Scientist: A histidine between a proline and a glycine marks this site on MT3158, an uncharacterized Mycobacterium tuberculosis protein.

The target sequence is: MVRETRVRVARVYEDIDPDDGQRVLVDRIWPHGIRKDDQRVGIWCKDVAPSKELREWYHHQPERFDEFASRYQEELHDSAALAELRKLTGRSVVTPVTATRHVARSHAAVLAQLLNGR

The starting antibody Fv is: VH: EVQLVESGGGLVKPGGSLRLSCAASGFTFSDYFMHWVRQTPEKRLEWVATISDSGRVSYFPDSVKGRFTISRDNAKNSLYLQMNSLRAEDTAVYYCARVADYYGLPYTFAIDVWGQGTTVTVSS VL: DIVMTQTPLSLSVTPGQPASISCKSSQRLEDSDGDTFLNWYLQKPGQSPQLLIYYLSFRYSGVPDRFSGSGSGTDFTLKISRVEAEDVGVYYCMQDFTDSPTFGGGTKVEIK

Structure prediction before any mutation:
Amino acid sequence: MVRETRVRVARVYEDIDPDDGQRVLVDRIWPHGIRKDDQRVGIWCKDVAPSKELREWYHHQPERFDEFASRYQEELHDSAALAELRKLTGRSVVTPVTATRHVARSHAAVLAQLLNGR
Amino acid sequence: EVQLVESGGGLVKPGGSLRLSCAASGFTFSDYFMHWVRQTPEKRLEWVATISDSGRVSYFPDSVKGRFTISRDNAKNSLYLQMNSLRAEDTAVYYCARVADYYGLPYTFAIDVWGQGTTVTVSS
Amino acid sequence: DIVMTQTPLSLSVTPGQPASISCKSSQRLEDSDGDTFLNWYLQKPGQSPQLLIYYLSFRYSGVPDRFSGSGSGTDFTLKISRVEAEDVGVYYCMQDFTDSPTFGGGTKVEIK
């Protein structure tokens, strides 16, 4: 059972918070300036990221966040990558991490809401 | 109204040191990764250094690694480049540069704001 | 480091005519999803460079739609559909596929 309230979101460039549990990089593209062995990344789950088409449609247009979230959730329907992420939440707190500084209007925020139970 | 203003350039002998400064205004400086980019007398553009928005991550090309240090003071909206062991090939106009930031595309190193540049001449 | 090669080194264009600038990279600039990490800048006479195109084909805010970027693999093109007097300057491509961005050598565009 996924515990409500336990899923956090962080930027990959921030220090690891002891309460993060398992950090999971949820960006499609590897963040600049982060070595492949950087412990701040944890697991790289790039396949849960939004499609290229959705990223291109959304960027530069933060007023579209509600529609972005809806379309992203549709992309995640029956997603094997999301299913793997949910398995991790059964074992620990999971913290999606992203390189974007606009965390609250990012795909990572949408994922955190989904992982907190819906 | 977004501005980047470099200073500290000048004439220096090989082996010498210089410290460049960049004053930022018109935007929230602490939100942005920053570069230094130089333009040689032959008009080639060369990336010189990058620093993360917090200042905790920095990196350099091999040509300057170990000689140059990048730092920032977010309370003062300032970016710095310390250049040591200068060589003739370091002669260039040095630009302070802001890395573009876009929703959903956190990986670009594209430069959306450039300063006017400060000239460094390394000559005996 | 990724070497970026631009051609031609210069071109003269009659106002209102198209122009095309080539940029070639020493390795592919796209990831497995087809995202391409190529940018274009214009440096007008006496000015600092300015961003025109990022992510291969996305125009930066305020850039006229007569500018377009395209390409794949290692071969990239900036097109200006109708050159205007204000388009004079040196155009640079840049890759940001790696943490070590590199620029092309520049292409000077002049009006004849």

Colleague: That is target His32. HC and LC denote the antibody's heavy and light chains, and numbering is sequential along each chain. All structures and binding effects here are computational predictions, not experimental measurements. Each step is compared with the parent, the best design so far.

Scientist: What does HC D101K do in CDR-H3?

Colleague: The starting complex cannot be modelled reliably, so the aspartate's partners are unknown. Reversing its charge brings a predicted loss. Lysine may suit this arginine-bearing site poorly, but no dependable structure supports that inference.

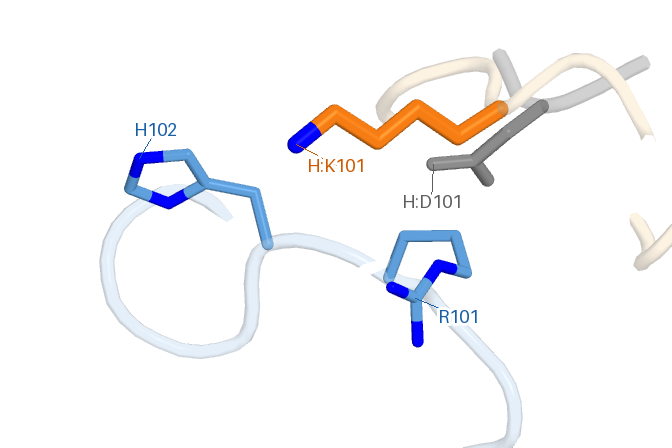
HC D101K is shown with target Arg101 and His102, with the old side chain gray, the new one orange and target residues blue. Throughout, dashed lines are the polar contacts of just the one model drawn; only those that persist from model to model count as bonds in the text.

Scientist: And LC S32W, in CDR-L1?

Colleague: The serine's contacts are equally uncertain. The prediction is essentially unchanged, and the bulky ring leaves the binding geometry unresolved.

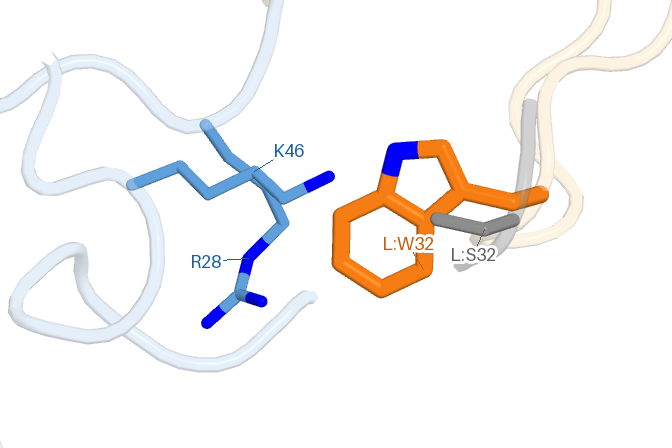
LC S32W is shown with target Arg28 and Lys46.

Scientist: What about LC D33Y/F58Y, across CDR-L1 and CDR-L2?

Colleague: Neither original residue can be placed against the target. Together the replacements give a predicted loss. Removing a negative charge might matter, but their effects cannot be separated.

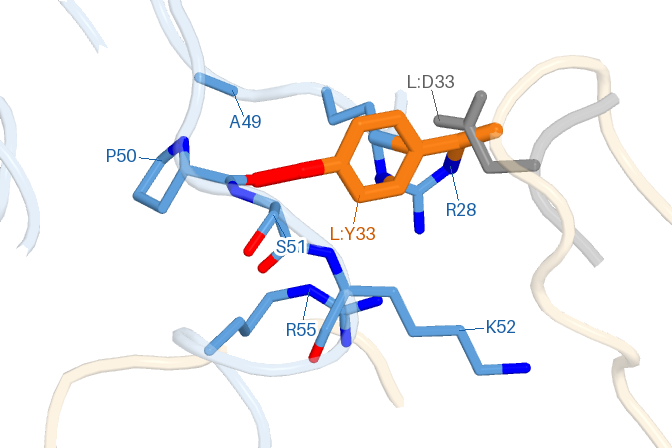
LC D33Y is shown with target Arg28, Lys52 and Arg55.

Scientist: How does HC T108I fare in CDR-H3?

Colleague: The threonine's surroundings are also unresolved. This step yields a large predicted gain and becomes the parent. The complex can now be modelled, yet HC Ile108 makes no consistent contact with the target. Perhaps swapping a hydroxyl for hydrocarbon helps the loop hold a useful shape.

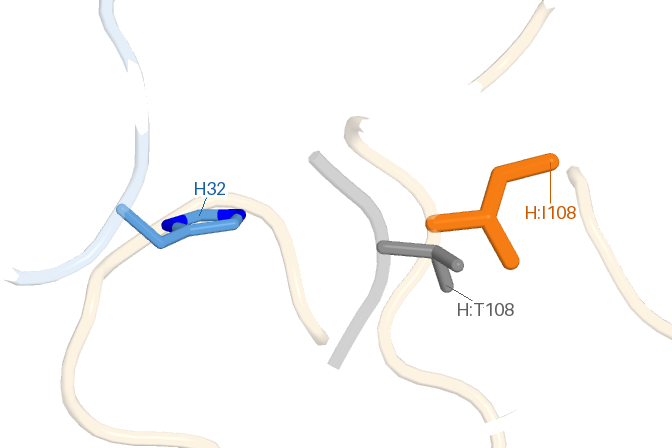
HC T108I is shown with target His32.

Scientist: What happens with HC R56S, in CDR-H2?

Colleague: The arginine lies against target Asp15 in a salt bridge. Replacing it is about neutral, so the parent stays. Serine hydrogen-bonds to the backbone of target Tyr13, which may offset the missing charge pair.

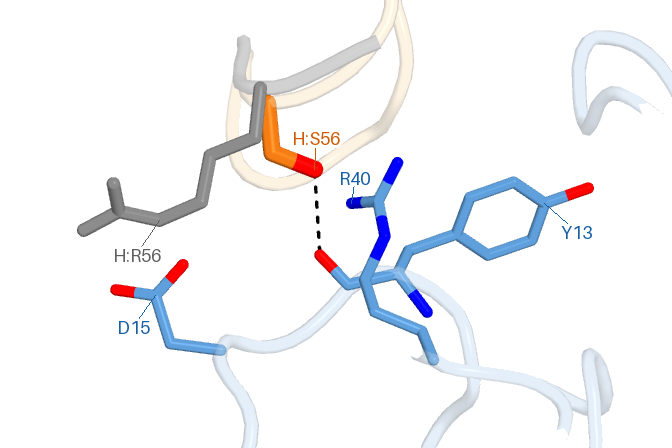
HC R56S is shown with target Tyr13, Asp15 and Arg40.

Scientist: And the pair HC S54T/LC D31N?

Colleague: The CDR-H2 serine hydrogen-bonds to the backbone of target Tyr13, while the CDR-L1 aspartate grazes target Ile29. The result is a predicted gain, and both carry forward. Threonine and asparagine keep those same contacts, while HC Tyr59 settles against target His32 and HC Pro106 leaves target Ala99. A subtle repositioning may be responsible, but neither replacement can take the credit alone.

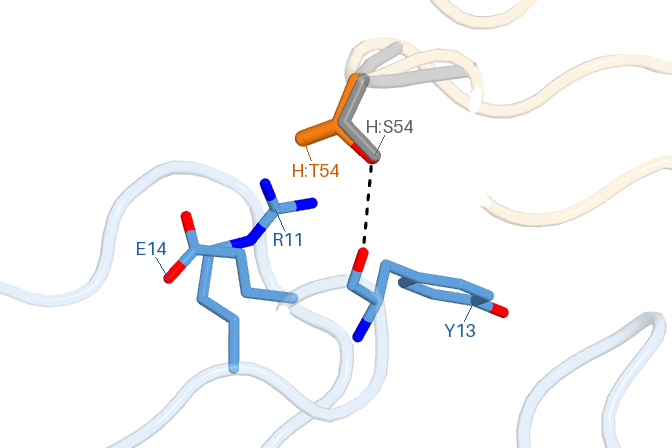
HC S54T is shown with target Arg11, Tyr13 and Glu14.

Scientist: What if that light-chain position changes again, with LC N31F?

Colleague: The asparagine only brushes target Ile29. A slight predicted loss follows, so it stays. Phenylalanine rests on target Arg28 and Ile29, but contacts shift elsewhere, with HC Phe33 leaving target Arg101 and HC Val57 leaving target Ile34. Accommodating the ring may cost a little more than it returns.

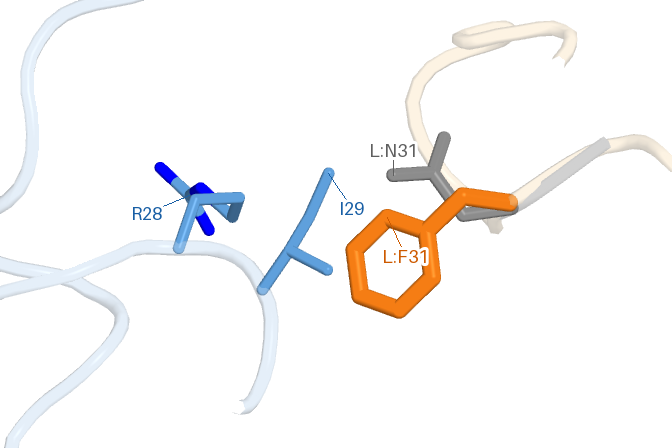
LC N31F is shown with target Arg28 and Ile29.

Scientist: What does HC A100W do in CDR-H3?

Colleague: The alanine makes marginal contact with target Arg101. Tryptophan produces a predicted loss. It reaches target His60, but the hydrogen bond from HC Asp101 to target His102 disappears, along with some packing by HC Phe33 and Val57. Its bulk probably disturbs the surrounding fit.

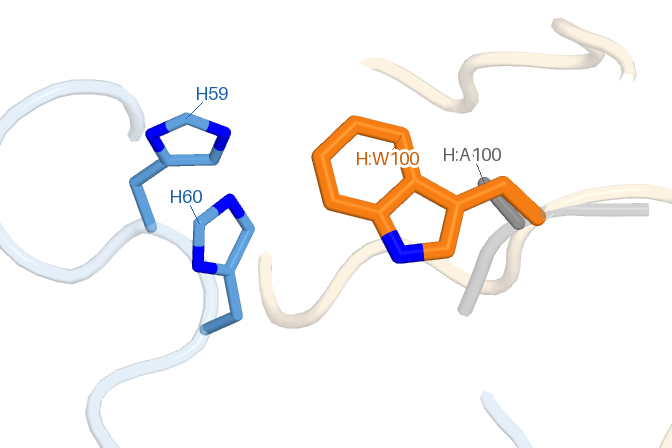
HC A100W is shown with target His59 and His60.

Scientist: How about HC R56S/V57I?

Colleague: In the parent, the arginine pairs with target Asp15, and the valine sits against target Tyr13, Gly33 and Ile34. There is no clear predicted change, and neither replacement is kept. Serine again bonds to the backbone of target Tyr13, though HC Thr54 loses its own bond there. Isoleucine trades target Gly33 for Arg40. These exchanges seem to cancel.

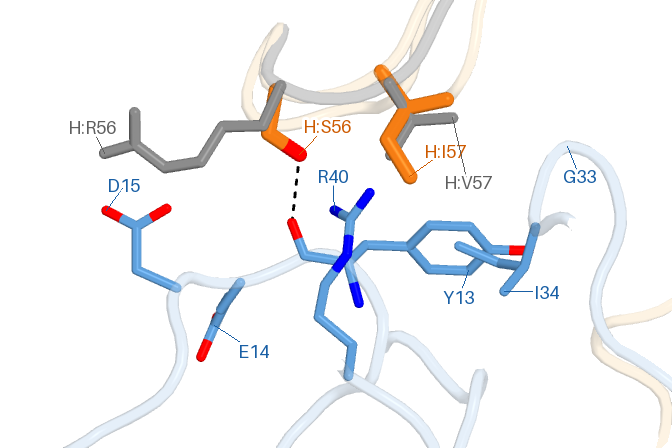
HC R56S/V57I is shown with target Tyr13, Asp15, Gly33, Ile34 and Arg40.

Scientist: Staying in CDR-H2, what about HC Y59Q?

Colleague: The tyrosine covers target His32 and Gly33. Replacing it leads to a predicted loss. Glutamine keeps only the glycine contact, and the backbone hydrogen bond between HC Gly104 and target His59 also goes. A broad ring probably fits this target loop better than a flexible polar chain.

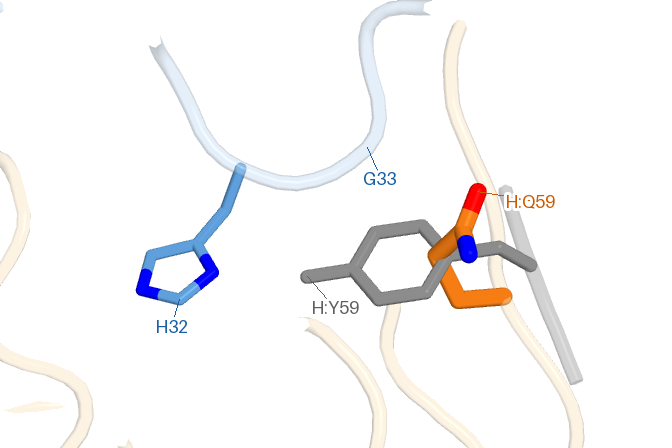
HC Y59Q is shown with target His32 and Gly33.

Scientist: What comes of HC Y103A/P106G, in CDR-H3?

Colleague: The tyrosine nestles among target Tyr58, His60, Pro62, His102 and Arg105, hydrogen-bonding to His102 and, backbone to backbone, to His59. The proline rests on target Thr100. This pair registers a predicted loss. Alanine and glycine barely reach the target. Lost packing and a floppier loop are both plausible causes, and this step cannot distinguish them.

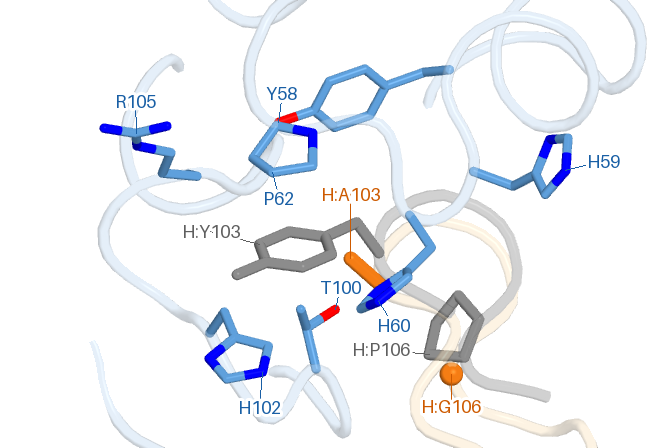
HC Y103A/P106G is shown with target Tyr58, His60, Thr100 and His102.

Scientist: And HC G104D, in the same loop?

Colleague: The glycine shares a backbone hydrogen bond with target His59. The prediction holds about level, so glycine remains. Aspartate meets target Tyr58, Ser106 and His107, hydrogen-bonding to the last. The cost of burying a charge, plus packing lost elsewhere, may absorb the benefit.

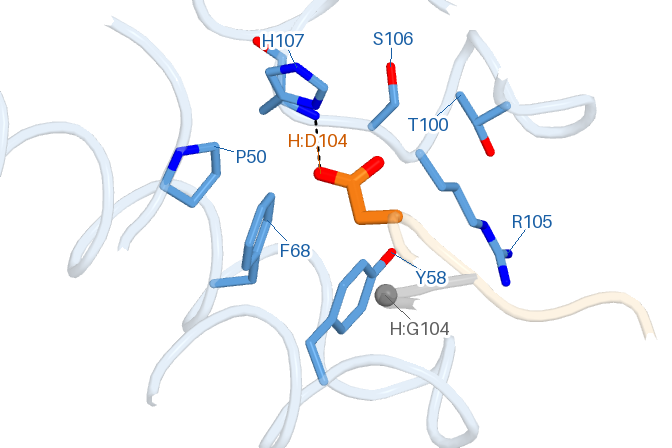
HC G104D is shown with target Tyr58, Ser106 and His107.

Scientist: What does LC P101F do in CDR-L3?

Colleague: The proline has no persistent target partner. A slight predicted gain makes this variant the parent. Phenylalanine lies against target His32, and the added ring contact probably accounts for the difference.

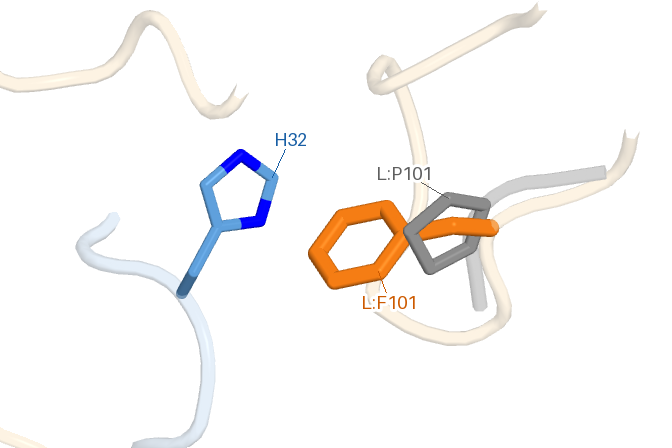
LC P101F is shown with target His32.

Scientist: How does HC Y103M/P106F compare?

Colleague: The tyrosine still occupies its niche around target Tyr58 and His102, and the proline touches target Thr100. Neither a gain nor a loss is predicted, and the parent stands. Methionine keeps much of the packing and the backbone bond to target His59, while phenylalanine spreads over target Asp27, Ala99, Thr100 and His107. Compared with the alanine and glycine pair, this suggests that filling the space matters more than exact identity, although one replacement could be compensating for the other.

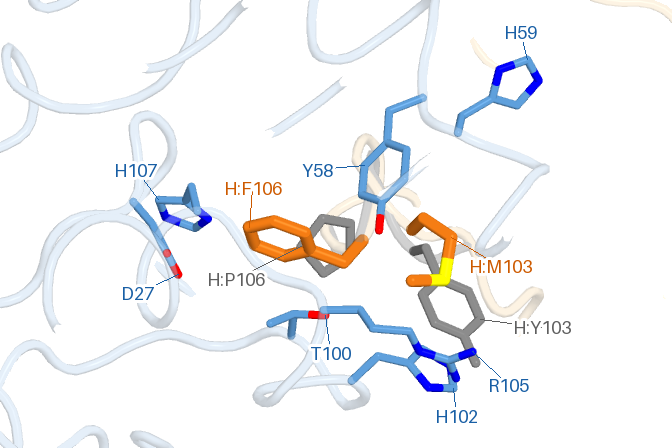
HC Y103M/P106F is shown with target Asp27, Tyr58, His59, Thr100, His102 and His107.

Scientist: Which design ranks best overall?

Colleague: The one carrying HC S54T/T108I and LC D31N/P101F, a large predicted gain over the start with a confidently modelled interface.

Its sequence is: VH: EVQLVESGGGLVKPGGSLRLSCAASGFTFSDYFMHWVRQTPEKRLEWVATISDTGRVSYFPDSVKGRFTISRDNAKNSLYLQMNSLRAEDTAVYYCARVADYYGLPYIFAIDVWGQGTTVTVSS VL: DIVMTQTPLSLSVTPGQPASISCKSSQRLENSDGDTFLNWYLQKPGQSPQLLIYYLSFRYSGVPDRFSGSGSGTDFTLKISRVEAEDVGVYYCMQDFTDSFTFGGGTKVEIK

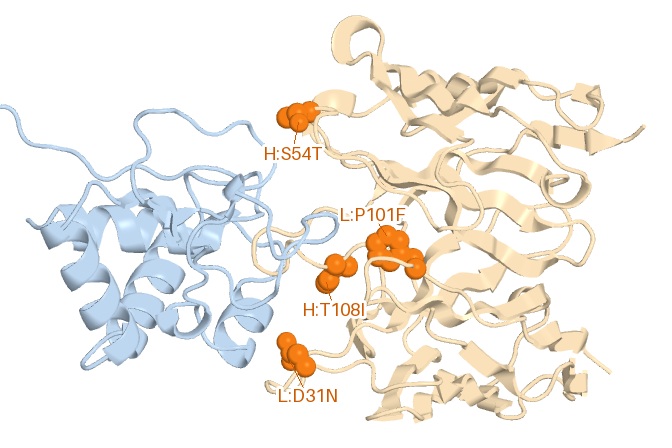
The whole final complex shows the target in pale blue and the binder in pale orange, with side chains that differ from the start as orange spheres.

Scientist: So what does this target want from a binder?

Colleague: The predictions favor aromatic rings around target His32, supplied by HC Tyr59, HC Phe109 and LC Phe101. In CDR-H3 they favor isoleucine over threonine at HC 108, apparently as internal support, and enough side chain across HC 103 and 106 to pack near target Tyr58, Thr100 and His102.

Acidic residues meet the target's arginines in the model. HC Asp31 and Asp101 pair with target Arg101, HC Asp53 with target Arg11, LC Asp33 with target Arg28 and Arg55, and LC Asp35 with target Arg55. HC 56, 57 and 104 appear tolerant of the replacements tried.

The predictions argue against lysine at HC 101, glutamine at HC 59, the LC D33Y/F58Y pair and shrinking HC 103 and 106 together. They also disfavor a big ring at HC 100 and, more mildly, at LC 31, where new contacts appear to come at the expense of existing ones.